# A nanobody against a DUF1007 family protein, step by step

The starting design is a nanobody of 122 residues, modelled against a DUF1007 family protein from Alcaligenaceae.

Target: MPTRFLAGRRRPSLAGLFGAACLCLALRPAPAQAHPHAWIDVRSTVVLSPGGAFTAIREQWLFDELYSAAVMDGMAGDSPSGKASAQDFAAMAIENLGPYDYFTKISAGGHAVRLGQATEFTGAMQGGKLLLSFTAPLAEPVDPAARPVSYAIYDPSYFIRMMHRPEQPPAIEGAAGRACRLRVVPPDPSPEDVARAYALDRGAQAEEDLGDLFAERVHIQCE

Starting nanobody: EVQLLESGGGLVQPGGSLRLSCAASGFTFGIFAMSWVRQAPGKGPEWVSGIISLGGSLYYADSVKGRFTISRDNSKNTLYLQMNSLRAEDTAVYYCAKVPFLSNPSPLKGYRGQGTLVTVSS

The two are predicted to dock like this:
Amino acid sequence: MPTRFLAGRRRPSLAGLFGAACLCLALRPAPAQAHPHAWIDVRSTVVLSPGGAFTAIREQWLFDELYSAAVMDGMAGDSPSGKASAQDFAAMAIENLGPYDYFTKISAGGHAVRLGQATEFTGAMQGGKLLLSFTAPLAEPVDPAARPVSYAIYDPSYFIRMMHRPEQPPAIEGAAGRACRLRVVPPDPSPEDVARAYALDRGAQAEEDLGDLFAERVHIQCE
Amino acid sequence: EVQLLESGGGLVQPGGSLRLSCAASGFTFGIFAMSWVRQAPGKGPEWVSGIISLGGSLYYADSVKGRFTISRDNSKNTLYLQMNSLRAEDTAVYYCAKVPFLSNPSPLKGYRGQGTLVTVSS
């Protein structure tokens, strides 16, 4: 094919692509009616020791307003007093998330790193949204200068979308004097992956780790 | 300790109806999604229906859609499955299942009770 046809495609495609993309997005169901069914805005902080080892991760999970209201109502109904607090929610959530490493997948040198029990946690209400805050130690501290270290925070079943907000990127705490950076790799799901997520209502068992396809990953680079 | 106790199974003719109940204890029922799973003789387990903690989002396998209705009463810690227009292929042991926290209500994994037998036969 002559090279002159390549130049023509670059201009017309913007209008056509925008029109098709807008229609597809407008037809997608809201999170409350299809997967994902709930949203968590995540904030994460990598905690480094003075020697520069990754020793703990601090996380804040801000649940969407609809899910927050439902959880608080459900907990109040189960309470002998008819009341429940955001701290009660935090205690319950931490207990139930521990076996799943708090949905936090840490890799060091290609190997998974488990989390220990979070012993510092709080719950609060922030504008009608539940805010879960906690710090979890790594079961074994790892040195990002010695091997590649990355993490992702996501629900493997893709019931809940979990992402950092652009204005609240991952942060580093500790290790003054060591140059460390965080690089966030956004998810890049294929159209087939997106279709699979929206088809979960067919009654098929979800893939064991569907949520990975839609997760961002944070890479820790230290000199 | 998590406990789930299914009841309401029995023998029914094709086209008939049954209502299954699941009494839950040992956990905060109102914040967990719940599901029904069944296992027919000689077959693997099959997810039937799921319901989130809100009770507003209901999920059904295609094989039961339009015939079965899942519901919950959080004040009674009870999950229900209303089964109508029953067919011979609905014969199975039916299990109530606690969905893991913050998880899709369609997993075949998780804690489940002892089950209740439903037999659809003329």
């Amino acid at each position: 094919m002559p090279t002159r046809f390549l130049a023509g495609r670059r201009r017309p495609s913007l209008a056509g692509l925008f029109g098709a993309a807008c229609l597809c997005l407008a037809l997608r169901p809201a999170p409350a009616q299809a997967h994902p069914h709930a949203w968590i805005d995540v904030r994460s902080t990598v905690v480094l020791s003075p020697g520069g080892a990754f020793t703990a991760i601090r996380e804040q999970w801000l649940f969407d307003e609809l899910y927050s209201a439902a959880v608080m109502d459900g907990m109040a109904g189960d309470s002998p007093s008819g009341k429940a607090s955001a701290q009660d929610f935090a205690a319950m959530a931490i207990e139930n998330l521990g076996p799943y490493d708090y949905f936090t997948k840490i890799s060091a040198g290609g190997h998974a790193v488990r989390l220990g029990q979070a012993t510092e946690f709080t719950g609060a209400m922030q504008g009608g949204k539940l805010l879960l805050s906690f710090t979890a130690p790594l079961a074994e501290p790892v040195d990002p200068a010695a091997r590649p270290v990355s993490y992702a925070i996501y629900d493997p079943s893709y019931f809940i979308r979990m992402m950092h907000r652009p204005e609240q990127p991952p942060a580093i705490e500790g290790a003054a004097g060591r140059a460390c950076r965080l690089r966030v790799v956004p998810p890049d799901p294929s159209p087939e992956d997106v279709a699979r997520a929206y088809a979960l209502d067919r009654g098929a068992q979800a893939e064991e780790d569907l949520g990975d396809l839609f997760a961002e990953r944070v890479h820790i680079q230290c000199e | 300790e998590v406990q789930l106790l299914e009841s309401g199974g029995g023998l029914v003719q094709p086209g008939g109806s049954l209502r299954l109940s699941c009494a839950a204890s040992g956990f905060t029922f109102g914040i967990f999604a719940m599901s029904w799973v069944r296992q027919a003789p000689g077959k693997g387990p099959e997810w039937v229906s799921g319901i989130i903690s809100l009770g507003g989002s209901l999920y059904y396998a295609d094989s039961v859609k339009g015939r079965f209705t899942i519901s919950r009463d959080n004040s009674k810690n009870t999950l229900y499955l209303q089964m109508n227009s029953l067919r011979a292929e609905d014969t199975a042991v039916y299990y109530c299942a606690k969905v893991p926290f913050l998880s899709n209500p369609s997993p075949l994994k998780g804690y489940r009770g002892q089950g209740t037998l439903v037999t659809v036969s003329s």

Numbering is sequential along each chain and follows no antibody scheme. All structures are predictions, and each outcome reflects a computed interface score rather than a measurement.

In CDR3, the binder's F101 lies against target helix residues F89, A93, N96 and L97, while its neighbour L102 reaches target F63, Y67, F103 and I160. CDR1 sets I31 against target V71, M75 and M92, and CDR2 sets I52 against target F159. The framework takes part too, with W47 meeting target G203. This is the first working design, and each step is made from, and compared with, the best design so far.

## 1. I52->L

With I52->L in CDR2, predicted binding is reduced. Isoleucine rests against F159 in a target loop, whereas the leucine variant cannot be placed reliably. The two side chains are similar in size and hydrophobicity, so the position of the branch probably matters. I52 stays.

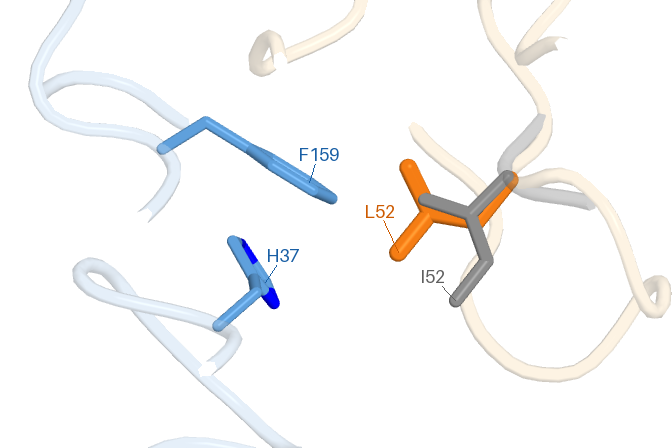
I52->L overlaid on the earlier pose, with the old side chain gray, the new one orange, and target H37 and F159 blue. Here and below, any dashes link polar atoms that lie close in one sampled model; the text follows the consensus of the predictions, so the two can differ.

## 2. F101->Y

The CDR3 mutation F101->Y underperforms in silico. Phenylalanine sits among target F89, A93, N96 and L97, and with tyrosine the binding arrangement becomes uncertain. This largely nonpolar site may offer the added hydroxyl no suitable partner. F101 is kept.

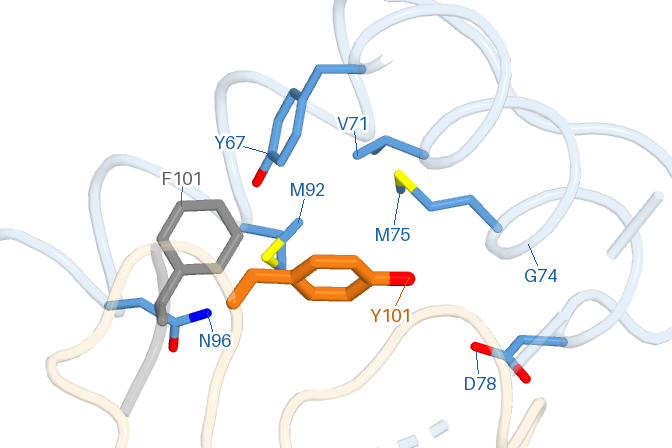
F101->Y with target Y67, V71, G74, M75, D78, M92 and N96.

## 3. I31->Y and L108->Y

Combining I31->Y in CDR1 with L108->Y in CDR3 lowers predicted affinity. Binder I31 had touched target V71, M75 and M92, and binder L108 had touched target Q205. The variant has no dependable pose. Either ring could be too bulky, but their effects cannot be separated, and both are dropped.

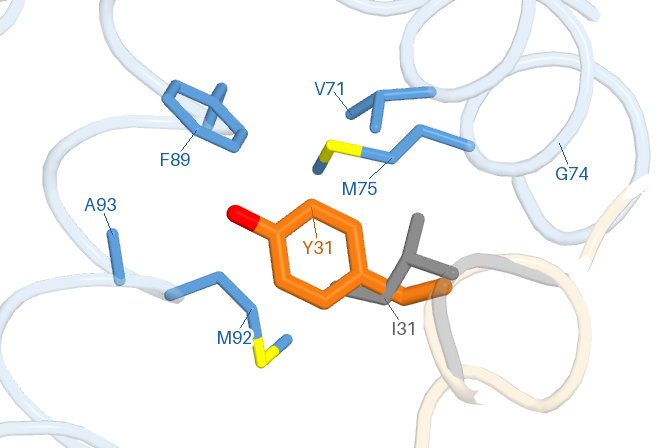
I31->Y overlaid on the earlier pose, near target V71, G74, M75 and M92.

## 4. F32->R and Y59->E

F32->R in CDR1 and Y59->E in CDR2 together give a predicted loss. In the working design, F32 leans on target N96, while Y59 hydrogen-bonds to target H37 and touches D201. With charged side chains replacing both rings, no convincing complex emerges. Lost packing or the cost of burying charge could be responsible, and neither mutation is kept.

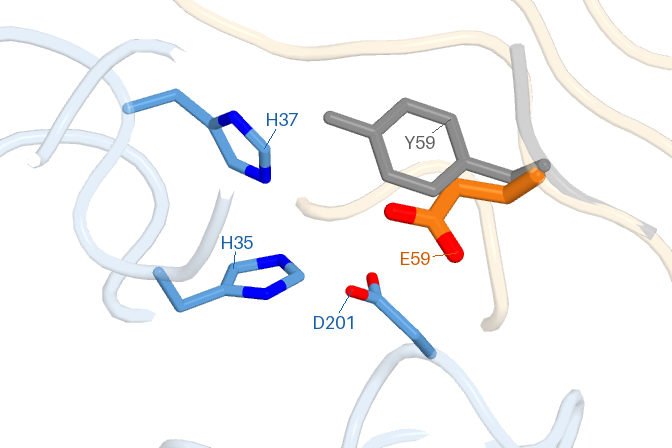
Y59->E overlaid on the earlier pose, beside target H35, H37 and D201.

## 5. S103->M

With S103->M in CDR3, predicted binding is improved. Serine only grazes target S157 and F159, but methionine reaches the rings of target loop residues Y100 and F103. Its long, flexible, nonpolar side chain plausibly covers surface that serine leaves exposed. Elsewhere, binder P100 now meets target Y100, and binder W47 and S106 meet target Q205. M103 joins the working design.

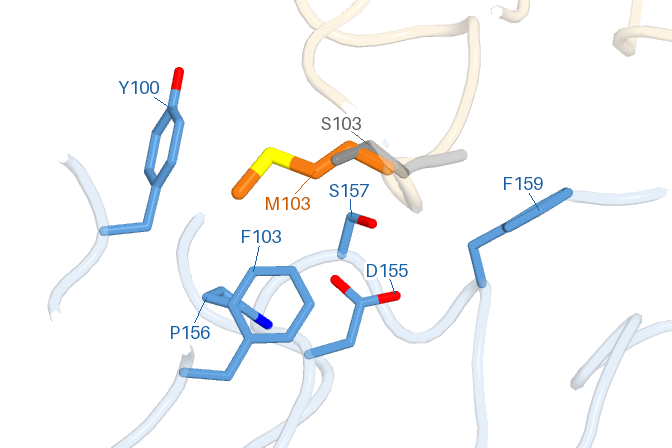
S103->M with target Y100, F103, S157 and F159.

## 6. F32->L

F32->L in CDR1 brings a large predicted loss. The phenylalanine lay against target N96, and the leucine variant has no trustworthy placement. Since leucine is also hydrophobic, the broad, flat face of the ring may be what counts against the asparagine. F32 remains.

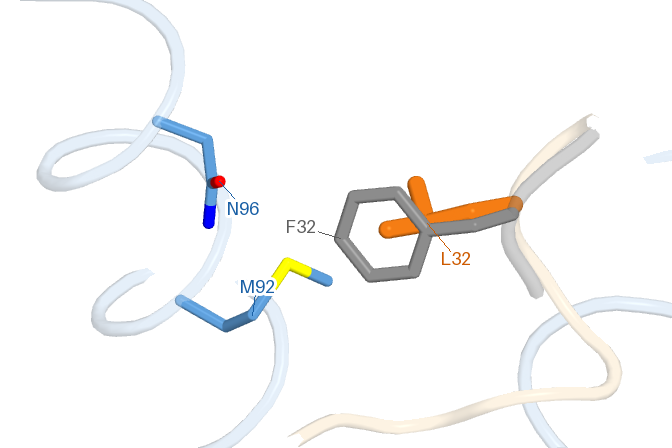
F32->L overlaid on the earlier pose, next to target M92 and N96.

## 7. P107->S

After P107->S in CDR3, predicted affinity is much higher. Proline had no consistent contact with the target, and serine merely brushes target A206. The main changes are around it: binder S106 forms a backbone-to-backbone hydrogen bond with target A206, binder W47 gains a backbone hydrogen bond with target Q205, and binder L108 settles against Q205 again.

Proline restricts the shape of a backbone, so replacing it probably lets CDR3 line up with this target loop. A residue can thus matter through its neighbours. S107 is carried forward.

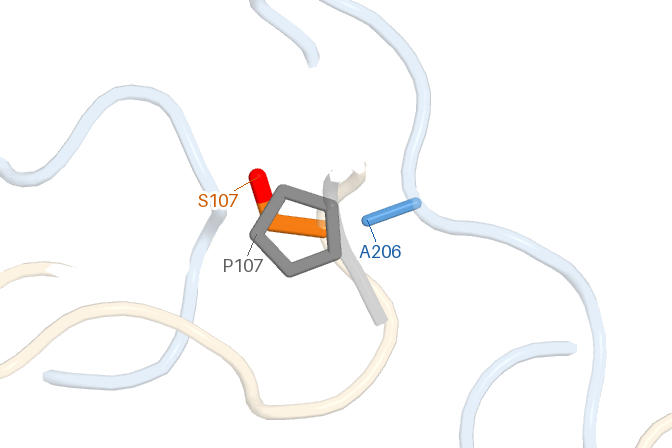
P107->S with target A206.

## 8. S53->I and L54->N

The CDR2 pair S53->I and L54->N outperforms the working design in silico. Beforehand, binder L54 covered target helix residues Y67, A70 and V71, while S53 made no lasting contact. Now I53 covers that patch and N54 touches only A70. A hydrogen bond from binder K98 to target N96 is lost. Position 53 may be the better place from which to reach this hydrophobic surface, though neither mutation is tested alone. Both are adopted.

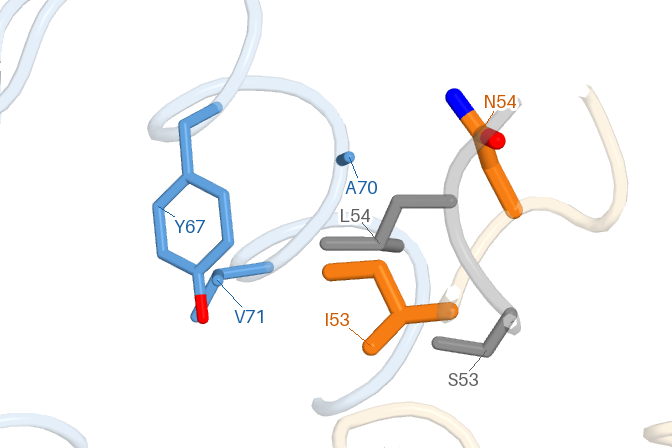
S53->I and L54->N with target Y67, A70 and V71.

## 9. L102->F

L102->F in CDR3 is far inferior by the score. Phenylalanine keeps leucine's contacts with target F63, Y67, F103 and I160 and adds W61, F89 and L97, so the contacts alone do not explain the result. The ring may crowd a pocket that leucine already fills; touching more residues need not mean fitting better. L102 stays.

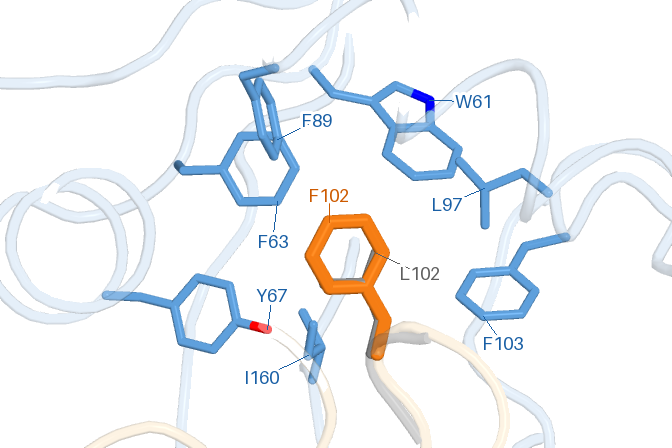
L102->F among target W61, F63, Y67, F89, L97, F103 and I160.

## 10. P100->Y and S106->Y

With P100->Y and S106->Y in CDR3, predicted binding is sharply reduced. Binder P100 had rested on target Y100, while binder S106 had touched target Q205 and hydrogen-bonded to the backbone of A204 and A206. The variant cannot be positioned with confidence. Tyrosine seems unlikely to reproduce serine's close approach to a backbone, but losing the proline could also contribute. Neither mutation is retained.

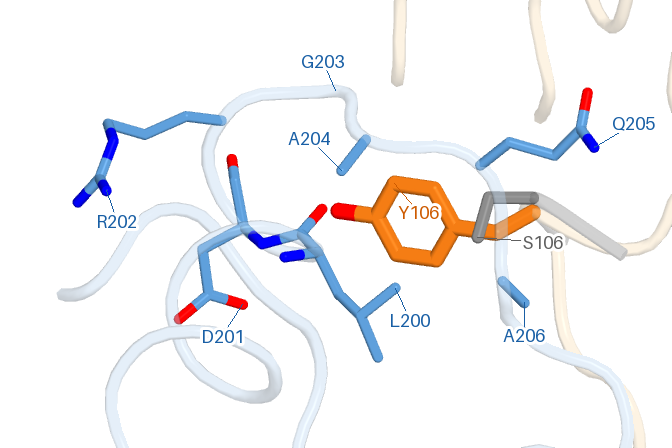
S106->Y overlaid on the earlier pose, alongside target L200 through A206.

## 11. F101->S

Predicted affinity is much lower with F101->S in CDR3. The ring that met target F89, A93, N96 and L97 is gone, and the model finds no reliable arrangement. Serine is probably too small and too polar to cover that surface. The working design keeps F101.

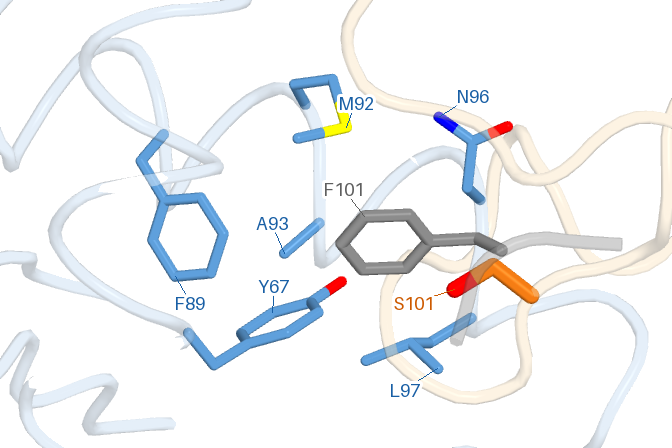
F101->S overlaid on the earlier pose, facing target F89, A93, N96 and L97.

## 12. I53->L and M103->K

Pairing I53->L in CDR2 with M103->K in CDR3 yields a predicted loss. Leucine touches target Y67, A70 and V71, as isoleucine did. Methionine, however, had contacted target Y100, F103, P156 and S157, of which lysine keeps only Y100. Binder S106 also loses a hydrogen bond to the backbone of target A206. The charged lysine is the likelier cause, although the pair does not isolate it. Both are set aside.

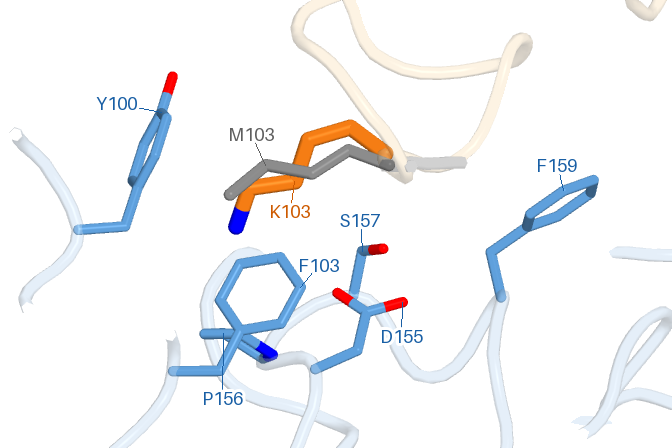
M103->K with target Y100, F103, P156 and S157.

## 13. I53->F

I53->F in CDR2 leaves predicted binding essentially unchanged. Both side chains lie on target Y67, A70 and V71, suggesting that this helix face accepts hydrophobic groups of different shapes. I53 remains in the working design.

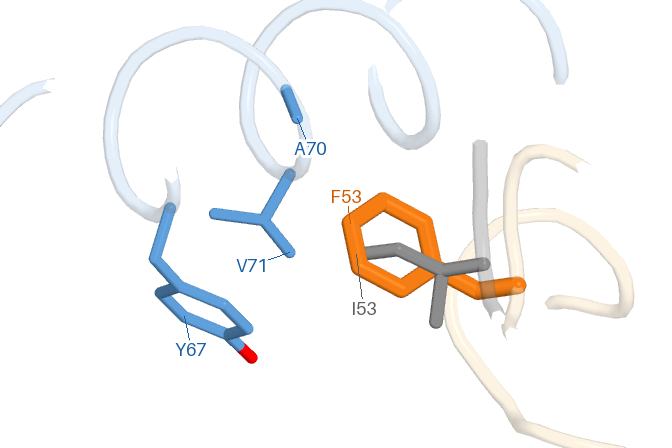
I53->F with target Y67, A70 and V71.

## 14. I31->Y and N54->V

The variant with I31->Y in CDR1 and N54->V in CDR2 underperforms by a wide margin in silico. Tyrosine retains target V71, M75 and M92 but loses G74. Valine adds target Y67 to the A70 contact, and binder Y59 gains a hydrogen bond and packing with target H37. These modest shifts do not account for so large a drop. I31->Y also featured in the loss at step 3, which casts suspicion on it, but it is never tested alone. Neither mutation is kept.

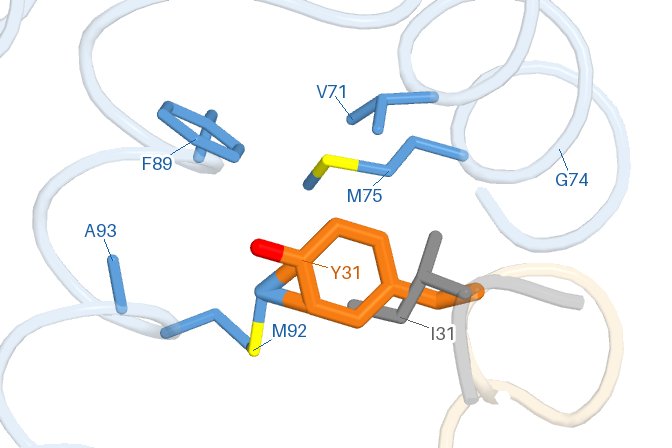
I31->Y with target V71, G74, M75 and M92.

## 15. L108->N

L108->N in CDR3 is about level by the score. Asparagine preserves leucine's contact with target Q205 and adds a hydrogen bond to it, while binder S106 loses hydrogen bonds to the backbone of target A204 and A206. The gain and the losses may cancel. L108 stays.

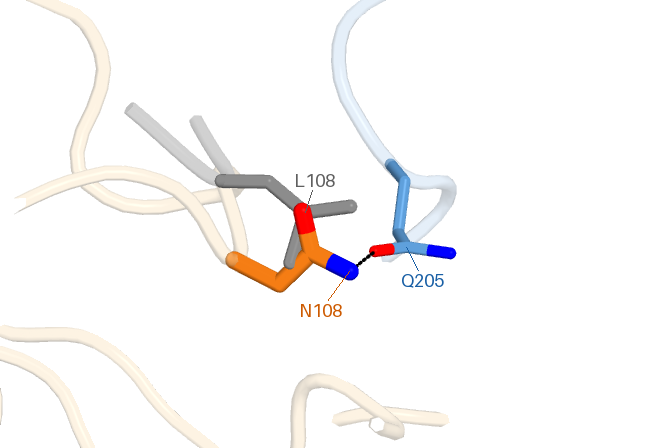
L108->N with target Q205.

## 16. F101->L

Predicted affinity is about the same with F101->L in CDR3. Leucine still meets target A93 and N96 but no longer reaches F89 or L97. Meanwhile, binder I31 picks up target F89, binder T28 touches target M75, and binder Y59 hydrogen-bonds to target H37, which may compensate. Taken with the tyrosine and serine variants, this suggests that nonpolar character matters more here than aromaticity. F101 is retained.

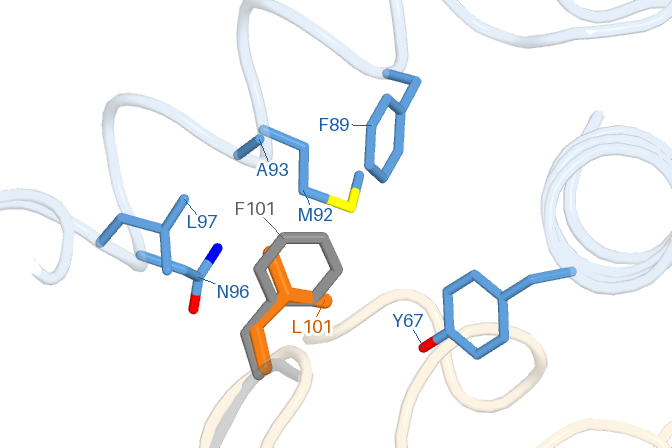
F101->L with target F89, A93, N96 and L97.

## 17. L102->F and S106->N

Together, L102->F and S106->N in CDR3 are inferior by the score. Phenylalanine again adds target W61, F89 and L97, and binder F101 loses its contact with F89. Asparagine hydrogen-bonds to the backbone of target L200 and A204, where serine used A204 and A206, and the backbone pairing with A206 survives. Binder Y59 and N104 gain hydrogen bonds to target H37 and H35, respectively.

The loss is smaller than with L102->F alone, so N106 may offset some of the cost, though its effect alongside L102 is unknown. Neither is adopted.

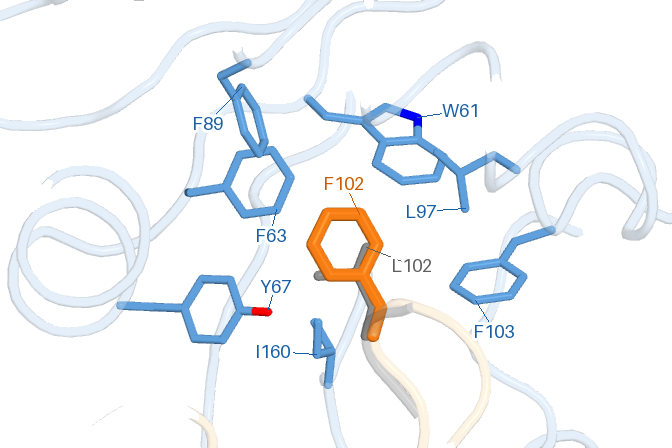
L102->F with target W61, F63, Y67, F89, L97, F103 and I160.

## The final design and what the target favors

The best design is the one from step 8, carrying S53->I, L54->N, S103->M and P107->S. Its interface is modelled with confidence, and its predicted binding is greatly improved over the start.

Final nanobody: EVQLLESGGGLVQPGGSLRLSCAASGFTFGIFAMSWVRQAPGKGPEWVSGIIINGGSLYYADSVKGRFTISRDNSKNTLYLQMNSLRAEDTAVYYCAKVPFLMNPSSLKGYRGQGTLVTVSS

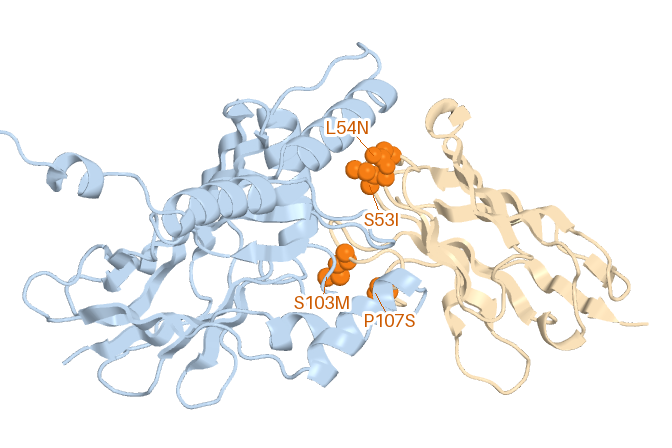
The whole final complex, with the target pale blue, the binder pale orange, and side chains that differ from the start as orange spheres.

The predictions favor a hydrophobic core of well-matched sizes in the binder's CDR3. That means phenylalanine or leucine at 101 against the helix bearing target A93 and N96, leucine at 102 in the pocket by target F63 and I160, and methionine at 103 against target Y100 and F103. Around this core they favor binder I31 and F32 on the target's helices, I52 against target F159, and isoleucine or phenylalanine at 53, beside N54, over target Y67, A70 and V71.

Along the target loop from A204 to A206, the preference is for hydrogen bonding, supplied by a small polar residue at binder 106 with serine instead of proline at 107. Binder 108 accepts leucine or asparagine.

The predictions argue against tyrosine or serine at binder 101, phenylalanine at 102, and leucine at 32 or 52. Charges at 32, 59 and 103, and tyrosines at 31, 100, 106 and 108, also call for caution, although that evidence comes only from paired mutations.